# Designing a nanobody against PqqD

How can one binder satisfy charged side chains, exposed backbone and nonpolar surface at once? This site on coenzyme PQQ synthesis protein D (PqqD) from Desulfocapsa sulfexigens presents all three, across an acidic turn, a strand and neighbouring helices.

Target sequence: MIIKTQVYKLSKDVLRQEIDGETVLLDMKSENYFGLNDVGSHVLEMLQDGSNLDSLVSHLLSIYEIGKQQLEIDITELLQQLLDAGLISPS

Starting nanobody: QVQLQESGGGLVQAGGSLRLTCALSERIDSFRLVGWFRQPPGKEREFVASLRPSSGSTHYTDSVKGRFTISRDNAENTLYLQMNSLKTEDTAVYYCAALRRFTRDSYLDGFYWGQGTQVTVSS

Backbone model:
Amino acid sequence: MIIKTQVYKLSKDVLRQEIDGETVLLDMKSENYFGLNDVGSHVLEMLQDGSNLDSLVSHLLSIYEIGKQQLEIDITELLQQLLDAGLISPS
Amino acid sequence: QVQLQESGGGLVQAGGSLRLTCALSERIDSFRLVGWFRQPPGKEREFVASLRPSSGSTHYTDSVKGRFTISRDNAENTLYLQMNSLKTEDTAVYYCAALRRFTRDSYLDGFYWGQGTQVTVSS
Repeated sequence: MIIKTQVYKLSKDVLRQEIDGETVLLDMKSENYFGLNDVGSHVLEMLQDGSNLDSLVSHLLSIYEIGKQQLEIDITELLQQLLDAGLISPS
Repeated sequence: QVQLQESGGGLVQAGGSLRLTCALSERIDSFRLVGWFRQPPGKEREFVASLRPSSGSTHYTDSVKGRFTISRDNAENTLYLQMNSLKTEDTAVYYCAALRRFTRDSYLDGFYWGQGTQVTVSS
């Protein structure tokens, strides 16, 4: 469950690689690979240093032409997917 | 369920060539990225080559540039890796991989993988 003010940070066991504009993640523990779309790649950059949902949404609104409510839904779902896959953790 | 099956591996002398084939159970155009990874003995799986079906663009890891060529046959739902000027360090299990385009509901996609085909390059 994603908490708006909770800081989340990319796991140290996750490696990033760029392949033809796609961000690809390798979880070294599970050896699973994941792909991120453009928005997901930007979120990941912010999660390297730690970020919460409010900060992510505020920053992304300055970049993408998406309604705030829809962006909050999308990023909450993305953070939940990353958390479930073990790629991020509460910090 | 997406299925990928590699073939064409084997034993080859250094300087030789092999062509790997990957049969996909779905149209290549339904994926946003397809490609080849490899796992050398005792090492982690690493990226080799990719192809973006929508544009036809290709990307290669530095160690294989100029020697390997990724290509496809859409009619046969088949991805290829032509490997020329093979070196002993190319010895690995080679995996076909595909990243499906999902609906807007997914920002994070897992790769689909084949079972792998062994390539052994002898000196």

All structures and outcomes here are computed predictions, untested by experiment. Residues are numbered sequentially along each chain, not by an antibody scheme. Each trial mutates the running best, initially the starting nanobody.

## CDR3 along the strand and helices

Problem 1. Binder D109 makes a backbone hydrogen bond with target G35. Binder F111 makes one with target Y33 and packs against V24, Y33 and F34. Evaluate the effect of D109N and F111L on predicted affinity.

Solution. Predicted affinity increases greatly, and both mutations are kept. The backbone bonds persist, though L111 loses target V24. Elsewhere the binder gains contacts with target E22, E77 and Q81 and loses some with Y33. These shifts do not clearly explain the gain.

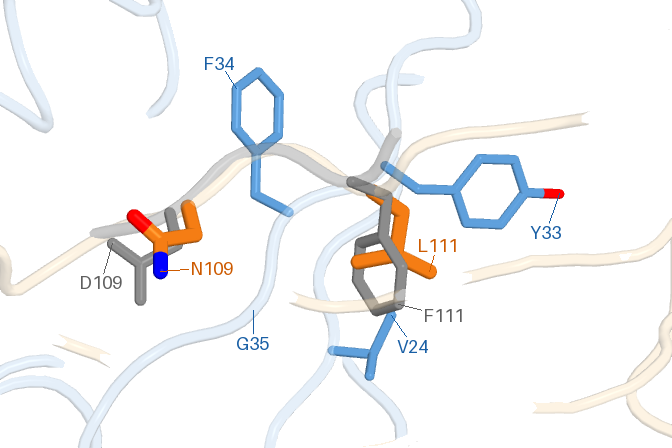
F111L and D109N beside target V24, Y33, F34 and G35, with old side chains gray, new ones orange and target residues blue. The close-ups each come from a single predicted structure, whose polar contacts are dashed; the description keeps to bonds found in a majority of the models.

Problem 2. Binder Y107 lies against target N37, V39, D74, E77 and L78. Its backbone pairs with target N37, as that of binder N109 does with G35. Is predicted binding better after Y107H and N109E, or not?

Solution. Better, yes, and both carry forward. The backbone pairing remains. H107 gives up target D74, E77 and a bond to Q81 but adds a hydrogen bond to N37, while binder S50 gains one to target D20. These new bonds may help, but neither mutation is isolated.

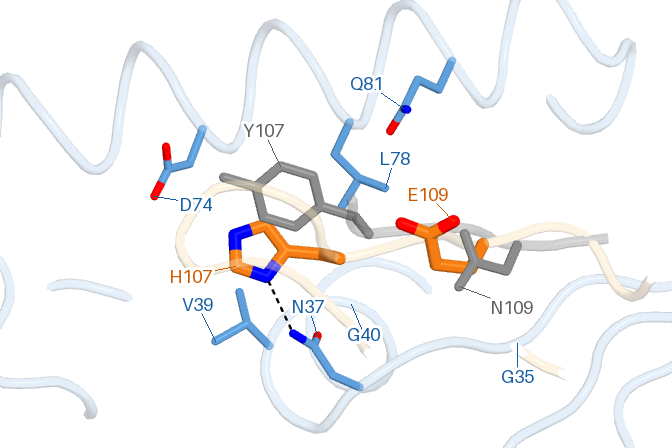
Y107H and N109E near target G35, N37, V39 and L78.

## The acidic turn and the strand

Problem 3. Binder L33 touches target D20, and binder F102 covers target G35, L36 and N37. Tell me whether L33K with F102H affects binding.

Solution. It seems to: predicted binding weakens sharply, and no reliable pose emerges. Both mutations make nonpolar side chains polar, which may disrupt packing.

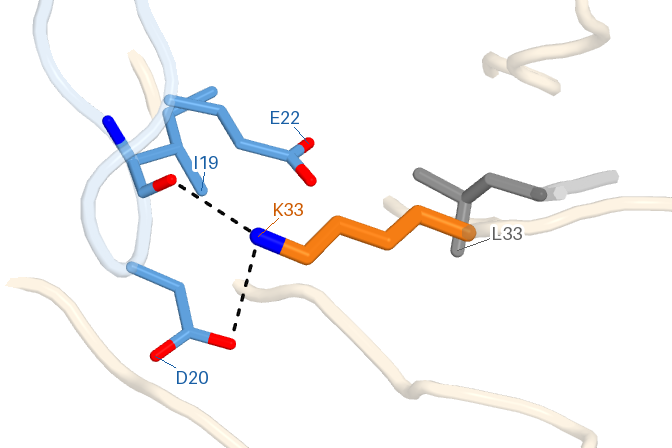
L33K near target I19, D20 and E22.

Problem 4. Binder R32 forms a salt bridge with target E22, and binder L111 rests on target Y33 and F34. Do R32K and L111F favour binding or disfavour it?

Solution. Neither, the prediction suggests, so the running best stands. K32 keeps the salt bridge and F111 regains target V24. Preserving positive charge and nonpolar character probably keeps the change small.

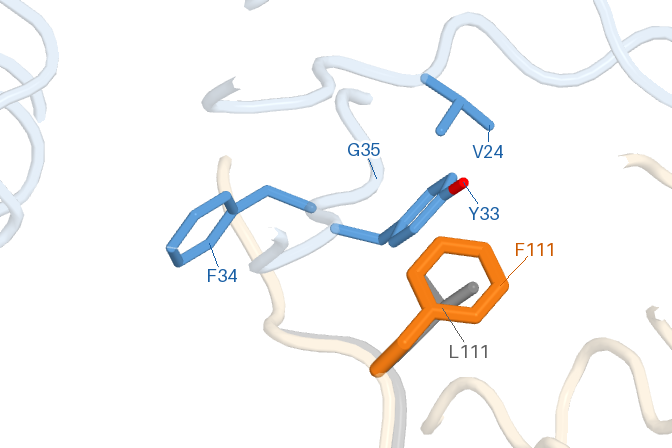
L111F beside target V24, Y33 and F34.

Problem 5. Binder S54 has no steady contact, H59 touches target D20, R104 grazes target D74, and L111 meets target Y33 and F34. Evaluate the effect of S54D, H59V, R104E and L111F on affinity.

Solution. Predicted affinity increases, and all four join the running best. D54 and E104 make no steady contact, V59 still touches target D20, and F111 reaches target V24. Binder R52 gains a salt bridge to target D20, and binder R45 a hydrogen bond to target Y33. The benefit may be indirect, and no single mutation can claim it.

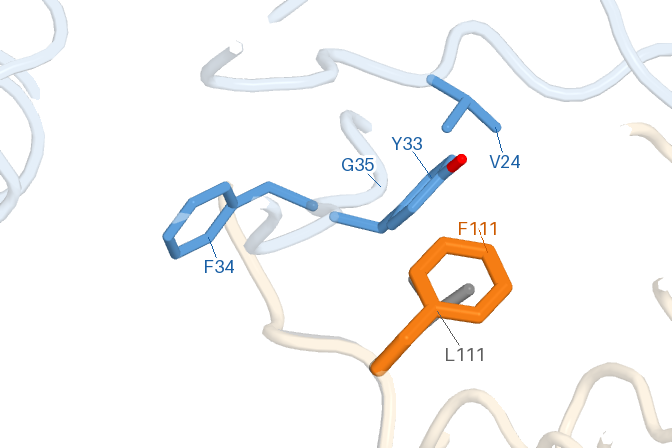
L111F against target V24, Y33, F34 and G35.

Problem 6. Binder F102 covers target G35, L36 and N37, while binder F111 meets target V24, Y33 and F34. Is predicted binding better after F102Y and F111H, or not?

Solution. It is far worse, with no dependable placement of the binder. Both side chains stay aromatic but become more polar, which may suit these packing positions poorly.

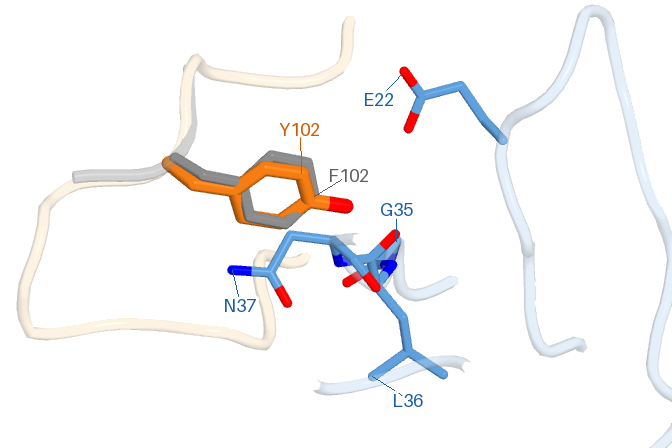
F102Y near target E22, G35, L36 and N37.

Problem 7. Binder S50 hydrogen-bonds to target D20, and binder R52 forms salt bridges with target D20 and E22. Tell me whether S50T with R52N affects binding.

Solution. It seems to: modelled binding weakens greatly. T50 touches target I19 instead of D20, and N52 only grazes D20. Losing the hydrogen bonds and charge pairing at the acidic turn is the likely cost.

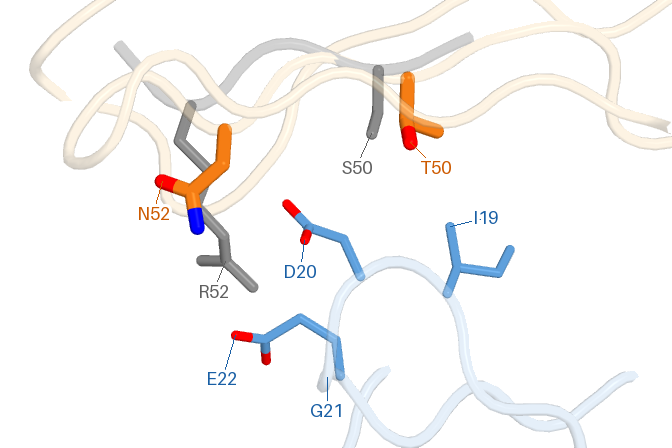
R52N and S50T beside target I19, D20 and E22.

## The helix face and strand edge

Problem 8. Binder L108 nestles among target F34, L36, Q81 and L82, and binder G110 brushes target Y33 and F34. Do L108F and G110I favour binding or disfavour it?

Solution. They strongly disfavour predicted binding, leaving no trustworthy pose. The added bulk may crowd the strand, or the loop may need glycine's backbone freedom.

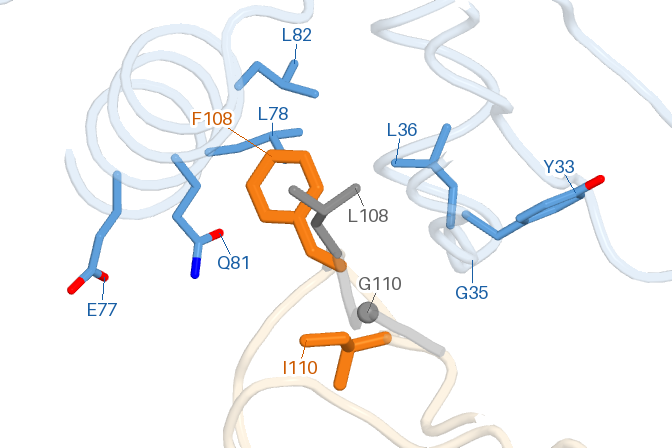
L108F and G110I, overlaid on the earlier design's pose, near target Y33, L36, Q81 and L82.

Problem 9. Binder H107 hydrogen-bonds to target N37 and touches V39 and L78, while binder E109 pairs with the backbone of target G35. Evaluate the effect of H107Y and E109S on affinity.

Solution. Predicted affinity decreases. Backbone pairing at both positions survives, and Y107 reaches target D74 and I75. However, target N37 loses its extra bond from histidine and another from binder S106. Bonding to N37 may matter more than added helix contact, though E109S could also contribute.

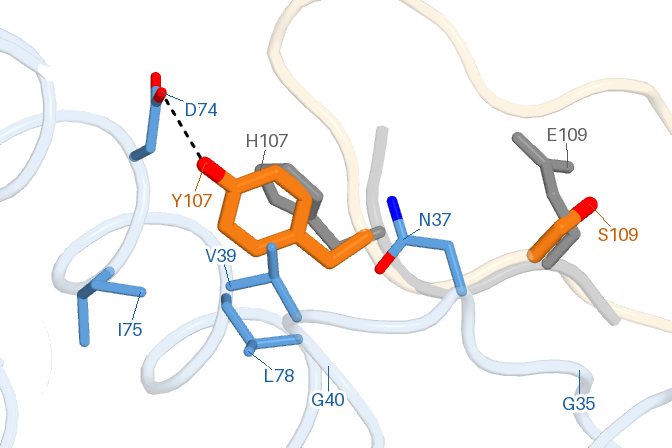
H107Y and E109S near target G35, N37, D74 and I75.

## Across the turn, strand and helix

Problem 10. Binder R32 pairs with the charge of target E22, and binder G110 sits lightly by target Y33 and F34. Is predicted binding better after R32T and G110R, or not?

Solution. No, it is much worse, and the pose is uncertain. Threonine cannot form the salt bridge, and arginine may not fit where glycine does. Either could be responsible.

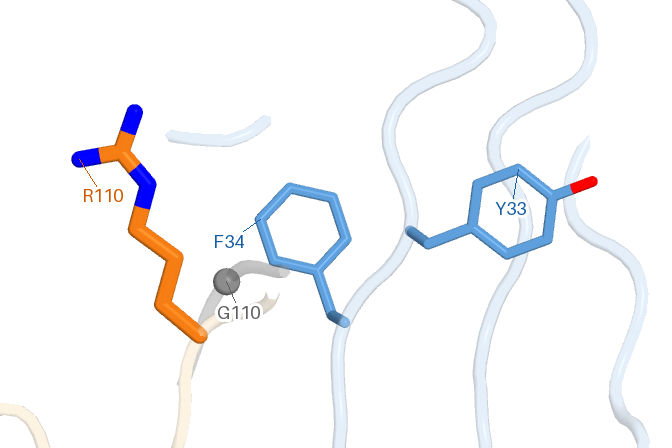
G110R, overlaid on the earlier design's pose, beside target Y33 and F34.

Problem 11. Binder V59 touches target D20, and binder F102 spans target G35 to N37. Tell me whether V59P with F102I affects binding.

Solution. It appears to: computed binding weakens greatly. P59 retains target D20, but I102 no longer reaches target N37, which also loses its bond from binder S106. Isoleucine may cover too little of the strand, and proline may strain CDR2.

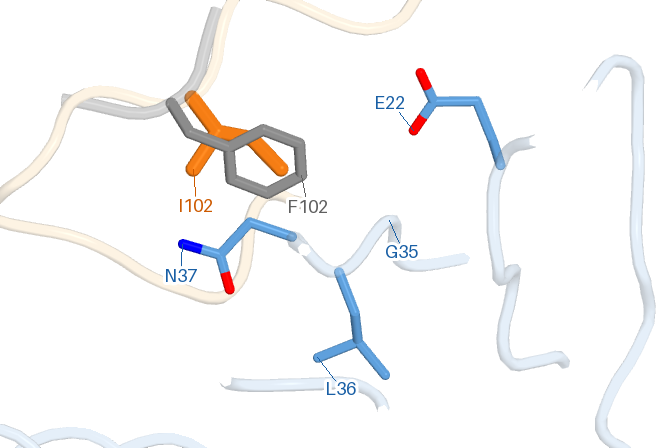
F102I beside target G35, L36 and N37.

Problem 12. Binder S50 bonds to target D20, and binder L108 sits among target F34, L36, Q81 and L82. Do S50Y and L108F favour binding or disfavour it?

Solution. They are predicted to disfavour it heavily, although F108 adds contact with target L78 and L87. Y50 leaves target D20 for I19, which binder F37 and F47 no longer touch. Tyrosine may displace this framework packing, and F108 may be too large despite its added contacts.

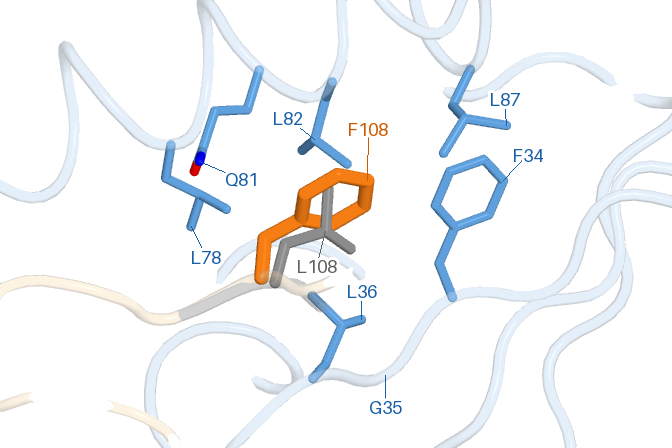
L108F among target F34, L36, L78, L82 and L87.

Problem 13. Binder R32 forms a salt bridge with target E22, and binder R52 with both D20 and E22. Binder G110 grazes target Y33 and F34, while binder F111 packs against those and V24. Evaluate the effect of R32K, R52Q, G110V and F111V on affinity.

Solution. Predicted affinity falls steeply. K32 keeps its salt bridge, but Q52 has none, though it hydrogen-bonds to target D20. V110 presses on target F34, and V111 misses target V24. Since earlier trials tolerate K32 and the loss of V24 contact, R52Q and G110V are the likelier causes.

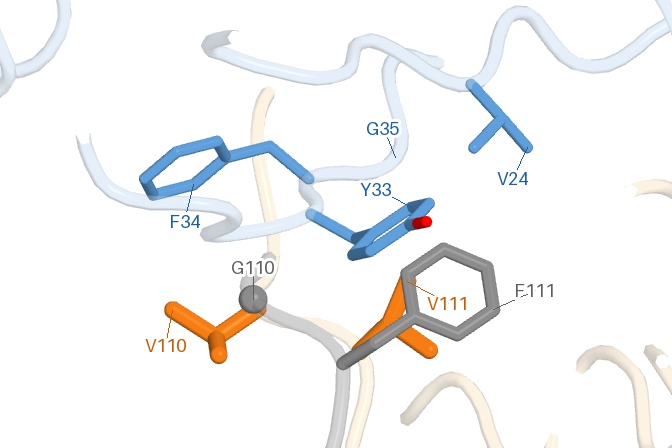
F111V and G110V beside target V24, Y33 and F34.

Problem 14. Binder R32 pairs with target E22, and binder L108 contacts target F34, L36, Q81 and L82. Is predicted binding better after R32H and L108Y, or not?

Solution. It is far worse, with no convincing pose. Histidine is mostly neutral and probably a poor partner for target E22, while tyrosine may be too bulky for leucine's place.

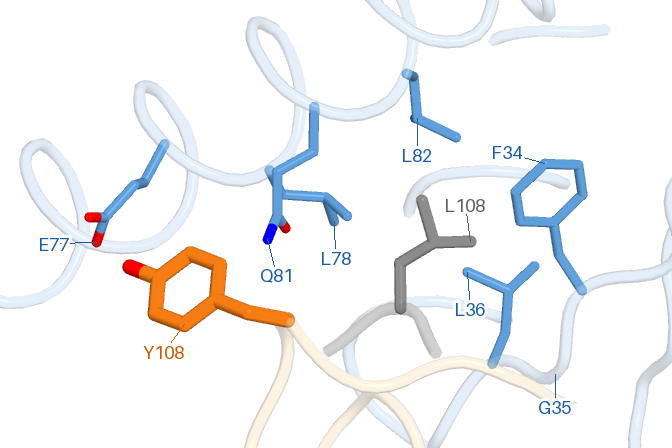
L108Y among target F34, L36, Q81 and L82.

Problem 15. Binder L99 rests on target G35, and binder L108 fills the space by target F34, L36, Q81 and L82. Tell me whether L99K with L108R affects binding.

Solution. It seems to: predicted binding weakens severely, and the binder cannot be placed reliably. Burying charges away from water, without nearby partners, is a plausible penalty.

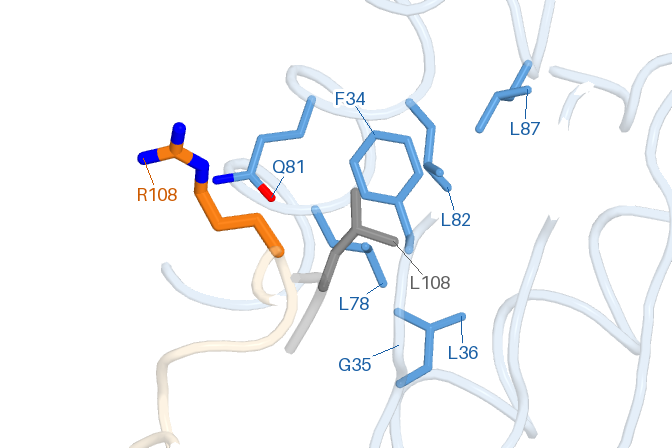
L108R among target F34, L36, L78 and L82.

Problem 16. Binder F102 lies over target G35, L36 and N37, and binder E109 makes a backbone bond with target G35. Do F102P and E109S favour binding or disfavour it?

Solution. They strongly disfavour it in the prediction. S109 keeps the backbone bond, but P102 touches only target N37. Binder S106 loses its bond to target N37, and binder F37 its contact with target I19. Proline probably uncovers the strand and may reshape CDR3, although E109S could share the blame.

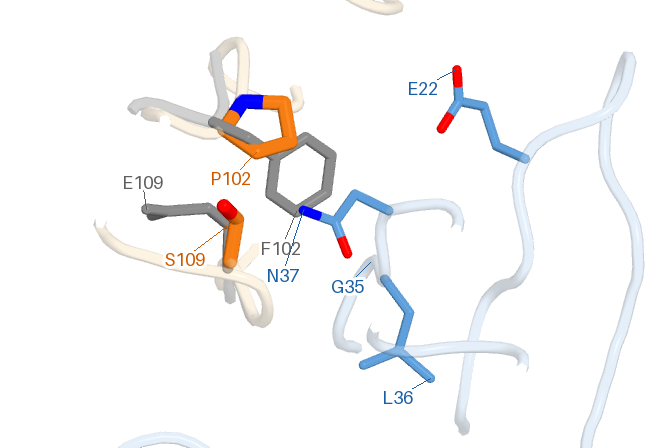
F102P and E109S near target G35, L36 and N37.

## The whole interface

The overall best comes from trial 5 and is predicted to bind far better than the start. It carries S54D, H59V, R104E, Y107H and D109E, with position 111 back at phenylalanine.

Final nanobody: QVQLQESGGGLVQAGGSLRLTCALSERIDSFRLVGWFRQPPGKEREFVASLRPDSGSTVYTDSVKGRFTISRDNAENTLYLQMNSLKTEDTAVYYCAALRRFTEDSHLEGFYWGQGTQVTVSS

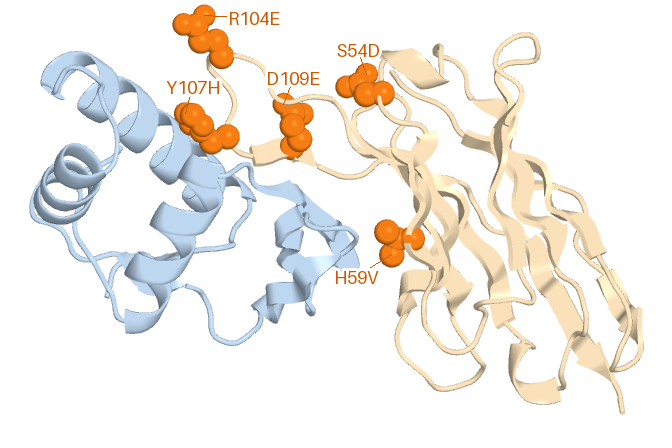
The final complex, with the target pale blue, the binder pale orange and side chains that differ from the start as orange spheres.

Every trial combines mutations, so preferences at single positions remain inferences. At the target's acidic turn, the predictions favour positive charge and a small hydrogen-bond donor: binder R52, arginine or lysine at 32, and S50. Binder F37 and F47 pack against target I19 alongside.

Along target Y33 to N37, they favour backbone pairing through binder positions 107, 109 and 111, with H107 and E109 together and phenylalanine or leucine at 111. They also favour binder F102 over the strand, L108 between strand and helix, and glycine at 110.

The changes to avoid, on these predictions, are removing the binder's positive charge at 32 or 52, enlarging 50, 108 or 110, replacing F102, and putting charges in place of L33, L99 or L108.